# Side-chain changes in a nanobody against a RidA family protein

The target was a RidA family protein from Halobacteria.

Target sequence: MRQIETSEVAPSSAPLSQAIVEGDLVFASGQIPREPDGTIITGDIKEQTAQVMENLSSILEESGSSLDNVIKSTVFLTDTEHFDGFNDMYAKYMNEPYPARSAFIVASLARTEIDVEVEVIAKIDE

Starting nanobody, numbered sequentially along the chain: QVQLVESGGGLVQAGGSLRLSCAASGYTSARLMIGWFRQAPGKEREGVAAMTRSGHLTLYADSVKGRFTISRDKGKNTVYLQMDSLKPEDTATYYCAARDVADDTLKYAQWGQGTQVTVSS

In silico complex, binder last:
């Protein structure tokens, strides 16, 4: 089990790792729309999603993987109205074949000013 | 505002290589897309390549695909354009520019001063 950390993503004081590598799998913690300096993006869903996907990309690259190697995405949104904007921005980052995906509407995320969180499982190509 | 400074232009023989740099300073976010454009005398400016800070979202013009590679330094806001197998038709002033990935207009709002690349036959 190997812990992953990159300065391209803001550090957390919570008891979590940005990602864990076990074998050829990467388990990335759910990312919120936080910039590397810790600033929370509270703009529209496309702005928030872009920041989330950039954070995931940075973590996966540090892990020896990439967004192209994601096999499962789990998406948390705060309102059904966000689905279209989320999907539009998400699709800019993902390539076919798309990962398996679950998407949920939740009552709240850990920060009430954000509307999206995404976690992923990815493979490391040999 | 983001400030962009290009460097690395020059004179090179056909078939040669050149590496351009675009240093970004000021406020920059992970979702900032930095692109390279070029303009030859008498021609319209055209997009060449672009990438986000994470490097995942990359784009290339068909005319340079396979010959040019865009990349960045980890931890720094510097984007590079490696230009290999250069041809005389690659002669142009090369500009870097920045936009937000979330901006659907695709308008680049911040531009560098440009650096000249001349490819002799």
């Amino acid at each position: 089990m190997r812990q992953i950390e990159t300065s391209e993503v803001a550090p957390s004081s919570a008891p979590l790792s940005q990602a864990i590598v076990e074998g050829d799998l990467v388990f990335a913690s759910g990312q919120i729309p936080r910039e590397p300096d810790g600033t929370i993006i509270t703009g529209d869903i496309k702005e928030q999603t872009a920041q989330v996907m950039e954070n995931l990309s940075s973590i996966l690259e540090e892990s020896g993987s990439s967004l192209d190697n994601v096999i499962k995405s789990t998406v948390f949104l705060t309102d059904t109205e966000h689905f279209d904007g989320f999907n539009d921005m998400y699709a800019k980052y993902m390539n076919e074949p798309y990962p398996a995906r679950s998407a949920f509407i939740v009552a709240s995320l850990a920060r009430t000013e954000i509307d999206v969180e995404v976690e992923v499982i990815a493979k490391i190509d040999e | 505002q983001v400030q962009l400074v290009e460097s690395g232009g020059g004179l090179v023989q056909a078939g040669g290589s050149l590496r351009l740099s675009c240093a970004a300073s000021g406020y920059t976010s992970a979702r900032l897309m930095i692109g390279w454009f070029r303009q030859a005398p008498g021609k319209e400016r055209e997009g060449v390549a672009a990438m986000t800070r994470s490097g995942h979202l990359t784009l290339y013009a068909d005319s340079v695909k396979g010959r040019f590679t865009i990349s960045r330094d980890k931890g720094k806001n510097t984007v590079y354009l490696q230009m290999d197998s250069l041809k005389p038709e690659d002669t142009a002033t090369y500009y870097c520019a920045a936009r937000d990935v979330a901006d659907d207009t695709l308008k680049y709002a911040q531009w560098g001063q440009g650096t000249q690349v001349t490819v002799s036959s």

Nothing here was measured: the structures were predicted, and every binding outcome was inferred from them.

## Trial 1: A30→Y, R31→Q, T52→W, S54→N

In the binder's CDR1, A30 lay against target P36 and E54, while R31 formed salt bridges with target E35 and E47. In CDR2, T52 and S54 hydrogen-bonded to target E54. Changing these to tyrosine, glutamine, tryptophan and asparagine, respectively, was predicted to be strongly deleterious. No reliable pose emerged, but losing a positive charge between glutamates was a plausible cost.

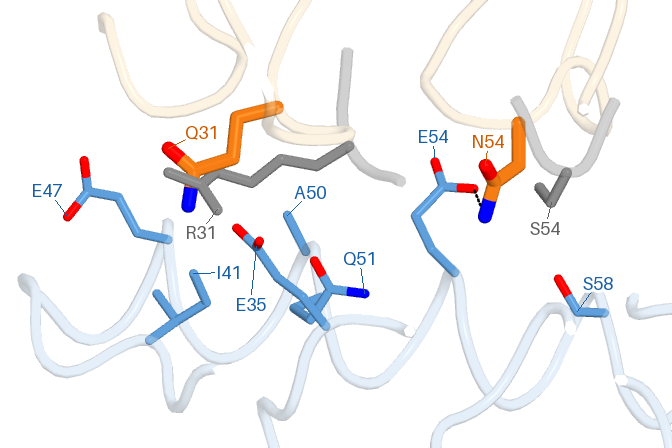
R31→Q and S54→N near target E35, E47 and E54, with old side chains gray, new ones orange and target residues blue. The close-ups each come from a single predicted structure, whose polar contacts are dashed; some don't hold up in repeat predictions, and the text doesn't count them.

## Trial 2: A30→Y, R31→N, H56→M, V101→F

A30→Y and R31→N revisited the same CDR1 contacts. H56→M replaced a histidine resting on target L67 and Y93, and V101→F enlarged a CDR3 valine that grazed target M89 and Y93. The variant ranked far lower than the start, which remained the working design. It could not be placed with confidence, and the missing arginine was again a suspect.

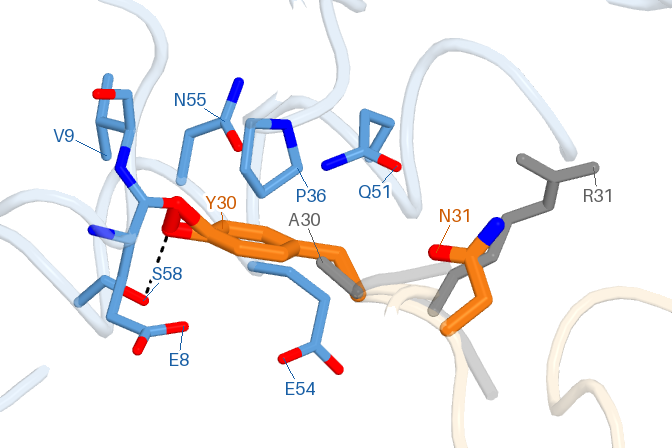
R31→N and A30→Y, with target P36, Q51 and E54.

## Trial 3: R53→F, D100→S, T105→D

R53→F removed a CDR2 salt bridge to target E8. In CDR3, D100→S replaced a carboxylate close to target E47, and T105→D altered a residue with no persistent contact. The modelled interface improved, and this became the working design.

Binder S100 now hydrogen-bonded to target E47, while F53 and D105 found no lasting partners. The pose shifted: binder R31 gained a hydrogen bond to target Q51, and binder H56 to target E54 and S57, although binder T52 let go of target E54. Trading charge repulsion for a hydrogen bond probably helped, though that change was not tested alone.

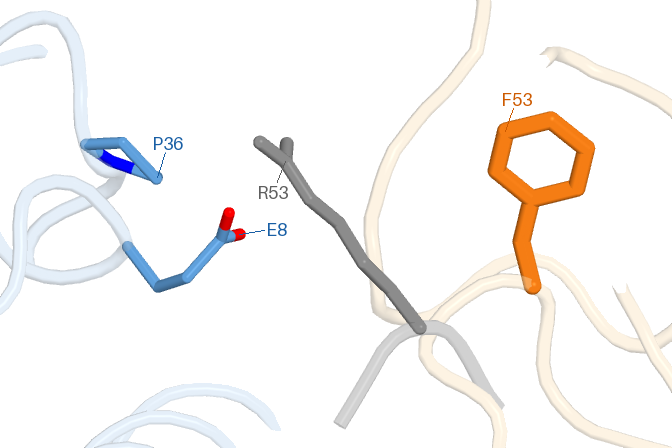
R53→F, with target E8 and P36.

## Trial 4: A30→S, L57→A, S100→Y, V101→I

A30→S and L57→A changed residues lying against target E54 and Y93, respectively. S100→Y replaced the new partner of target E47, and V101→I extended a side chain just reaching target A50, M89, K92 and Y93. Together they were predicted to diminish binding sharply, leaving no dependable pose. Tyrosine may have been too large beside target E47, or alanine too short to reach Y93.

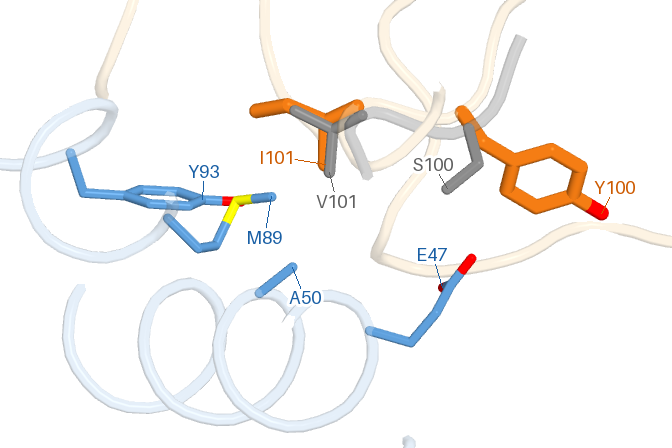
V101→I and S100→Y among target E47, A50, M89 and Y93.

## Trial 5: A30→Q, D103→S

A30→Q lengthened the alanine resting on target E54, and D103→S removed another CDR3 carboxylate near target E47. The modelled interaction got stronger, and both changes were kept.

Binder Q30 hydrogen-bonded to target Q51 and the backbone of E8, and lay against target P36 and E54. Binder S103 made no regular contact. The gain could have come from the reach of the glutamine amide, from reduced repulsion, or from both.

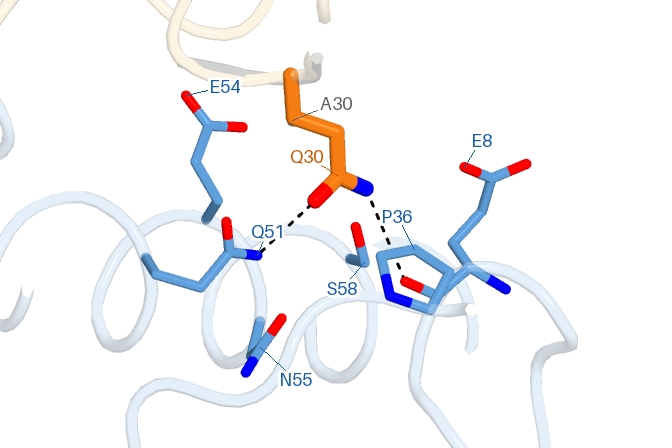
A30→Q, with target E8, P36, Q51 and E54.

## Trial 6: R31→L, S54→D, S100→N, V101→A

R31→L removed the charge pairing with target E35 and E47. S54→D and S100→N replaced hydroxyls bonded to target E54 and E47, respectively, and V101→A shortened the valine near target M89. This set ranked far below the working design and gave no trustworthy pose. Removing a cation while adding an anion probably suited this acidic surface poorly.

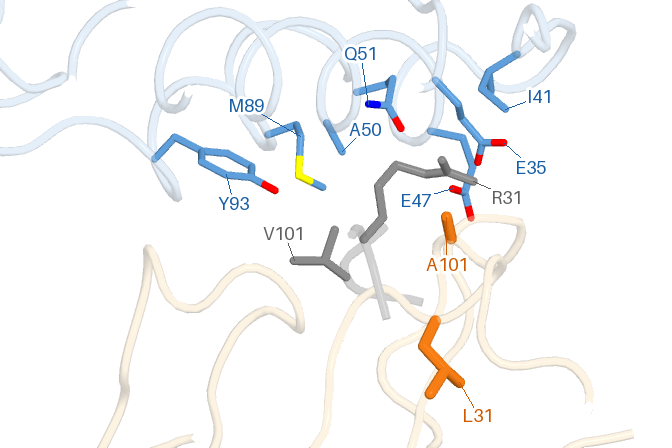
R31→L and V101→A laid onto the earlier pose, with target E35, E47, M89 and Y93.

## Trial 7: Q30→K, S54→H, V101→L

Q30→K replaced the amide bonded to target E8 and Q51, S54→H the hydroxyl bonded to target E54, and V101→L the valine brushing target M89 and Y93. The modelled interface deteriorated badly. With the placement uncertain, no new contacts could explain why, but adding positive charge near glutamates was evidently not enough.

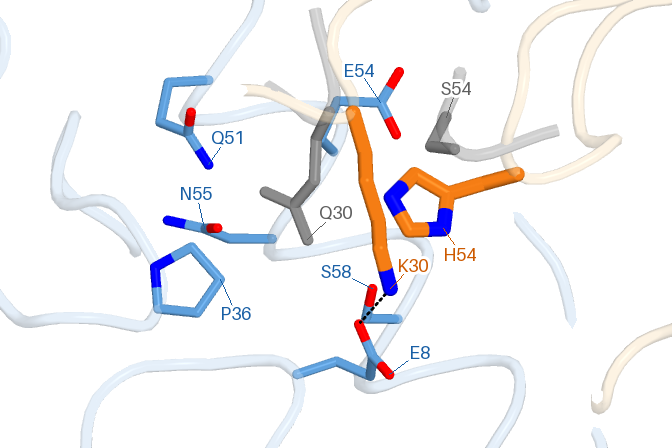
Q30→K and S54→H near target E8, Q51 and E54.

## Trial 8: T52→R, H56→Y

Binder T52 only skimmed target E54 and Y93, whereas H56 hydrogen-bonded to target E54 and lay along the helix at S57 and S58. Introducing T52→R and H56→Y was predicted to be highly deleterious. No convincing pose remained; perhaps the larger side chains did not fit where CDR2 met the helix.

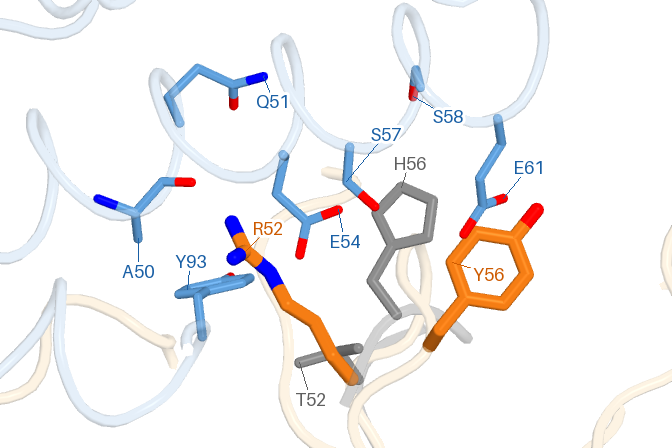
H56→Y and T52→R superposed on the earlier pose, with target E54, S57, S58 and Y93.

## Trial 9: S29→Y, R99→G, V101→I, Y108→K

S29→Y changed a CDR1 residue that grazed target E35, while R99→G and Y108→K changed CDR3 residues without stable target contacts. V101→I added a carbon beside target A50, M89 and Y93. The variant ranked higher, and all four changes entered the working design.

Binder I101 now settled against that hydrophobic patch. Binder Y29 still only grazed target E35, and G99 and K108 stayed unengaged. Elsewhere, binder R31 came to rest on target E54, and binder T52 regained its hydrogen bond to it. Better filling of the patch was the most visible explanation, though glycine might also have altered the loop. Isoleucine had not rescued trial 4, so its companions mattered.

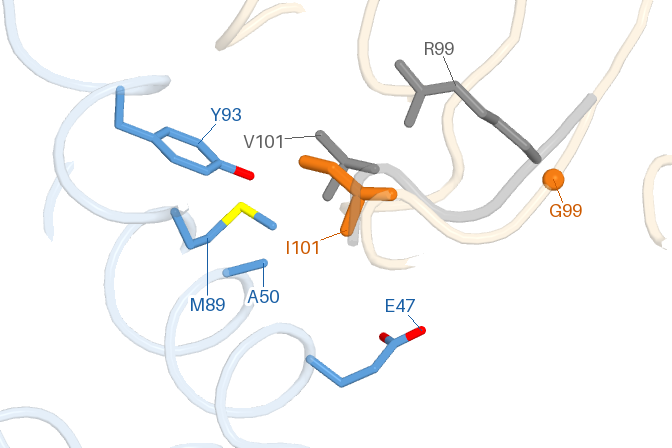
V101→I and R99→G, with target A50, M89 and Y93.

## Trial 10: Y27→H, R31→L, L57→N

Y27→H altered a marginal contact with target E35, R31→L removed the salt bridges to target E35 and E47, and L57→N replaced a leucine lying on target K92 and Y93. The modelled interaction became much weaker, and the binder had no well-defined position. Putting a hydrocarbon among carboxylates and an amide at a nonpolar contact likely mismatched both sites.

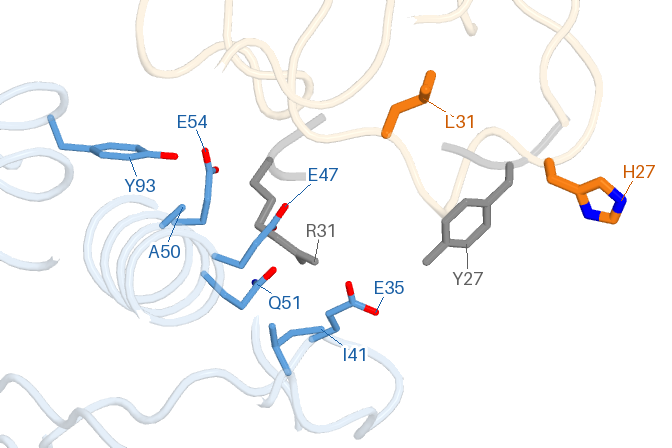
R31→L and Y27→H laid onto the earlier pose, with target E35, I41 and E47.

## Trial 11: Q30→S, T58→I, S100→D, K107→D

Q30→S shortened the glutamine bonded to target E8 and Q51, and S100→D replaced the hydroxyl bonded to target E47. T58→I and K107→D affected residues with no consistent contact. The combination ranked far lower.

Binder S30 scarcely reached target Q51 and E54, and D100 again faced the like charge of target E47. Binder T52 and H56 lost their hydrogen bonds to target E54, and gains such as a salt bridge from binder D104 to target K46 did not compensate. This supported the readings of trials 3 and 5 without separating them.

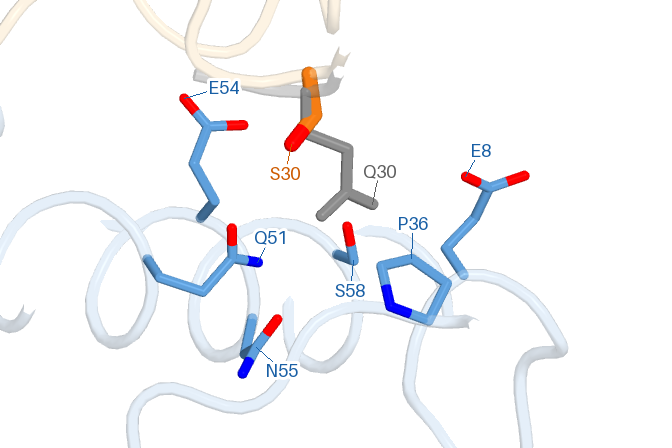
Q30→S, with target E8, P36, Q51 and E54.

## Trial 12: T52→V, L57→W

T52→V exchanged the hydroxyl bonded to target E54 for a methyl, and L57→W enlarged the residue on target K92 and Y93. The pair was predicted to diminish binding greatly.

In a shifted pose, binder V52 lay against target K92 and Y93, while W57 kept only the lysine contact. Binder H56 lost its hold on target E54, and binder Q30 its bond to the target E8 backbone. The new packing seemed to come at the expense of the polar network.

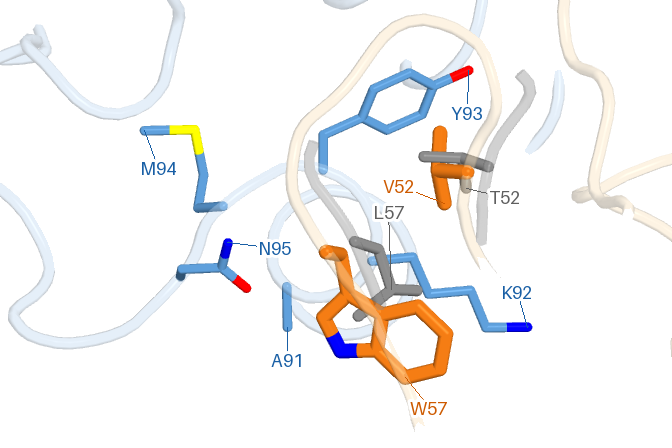
L57→W and T52→V near target K92 and Y93, with the old binder laid onto the new pose.

## Trial 13: R31→Y, I101→A, A102→H

R31→Y replaced the arginine between target E35 and E47, I101→A cut back the side chain on target A50, M89 and Y93, and A102→H enlarged an alanine against target K46 and E47. The modelled interface deteriorated severely, with no credible pose to inspect. Losing the salt bridges and hydrophobic packing together was a likely cause.

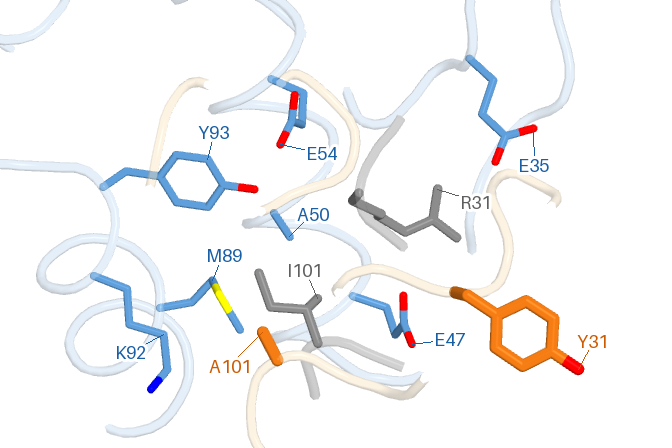
R31→Y and I101→A superposed on the earlier pose, with target E35, E47, M89 and Y93.

## Trial 14: S54→R, L57→A, T58→I, S100→Y

S54→R and S100→Y put large side chains in place of the serines bonded to target E54 and E47. L57→A trimmed the leucine on target K92 and Y93, and T58→I changed an unengaged residue. These were predicted to be strongly deleterious. The pose was unresolved, so crowding at the serine positions remained a conjecture.

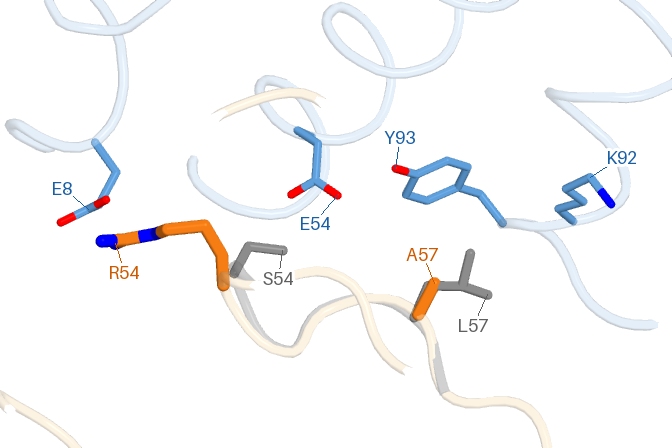
S54→R and L57→A laid onto the earlier pose, with target E54, K92 and Y93.

## Trial 15: S54→A, I101→S

S54→A deleted the hydroxyl bonded to target E54, and I101→S put a small polar residue at target A50, M89 and Y93. The modelled interaction got far weaker.

Binder A54 only brushed target E54, and binder S101 hardly reached target A50 and M89. Binder H56 traded its hydrogen bond with target E54 for bonds to S57 and S58. Since neither change added bulk, lost contacts were a likelier cause than crowding.

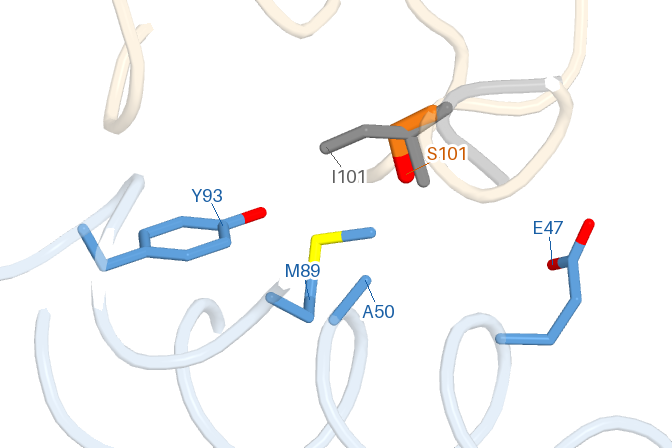
I101→S, with target A50, M89 and Y93.

## The final design and what the target wanted

The best design came from trial 9 and ranked far higher than the start. It carried S29→Y, A30→Q, R53→F, R99→G, D100→S, V101→I, D103→S, T105→D and Y108→K.

Final sequence: QVQLVESGGGLVQAGGSLRLSCAASGYTYQRLMIGWFRQAPGKEREGVAAMTFSGHLTLYADSVKGRFTISRDKGKNTVYLQMDSLKPEDTATYYCAAGSIASDDLKKAQWGQGTQVTVSS

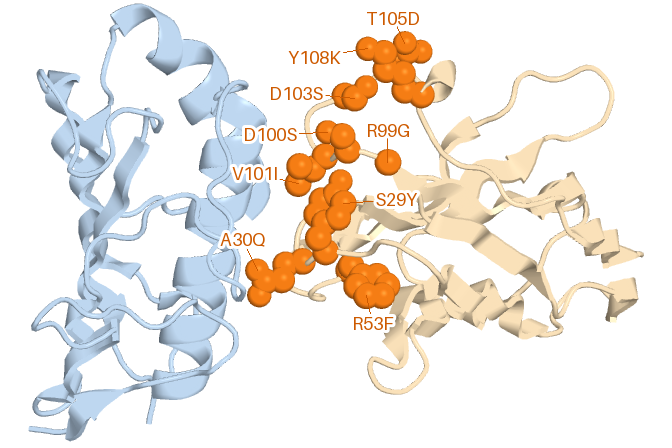
The final complex, with the target pale blue, the binder pale orange and side chains differing from the start as orange spheres.

The predictions favored specific partners for an acidic, largely helical surface. In CDR1, that meant arginine at 31 to pair with target E35 and E47, and glutamine at 30 to reach target E8 and Q51. Binder T52, S54 and H56 surrounded target E54 with compact hydrogen-bond donors, while binder S100 and A102 offered small, uncharged side chains beside target E47. Medium-sized aliphatic residues covered the adjoining patch, with binder L57 on target K92 and Y93 and binder I101 on target A50, M89 and Y93.

The predictions disfavored variants that replaced binder R31, put acidic or bulky residues at 54 or 100, stripped the hydroxyl from 52 or 54, or shrank 57 or 101. Because every trial combined changes, each of these preferences remained an inference.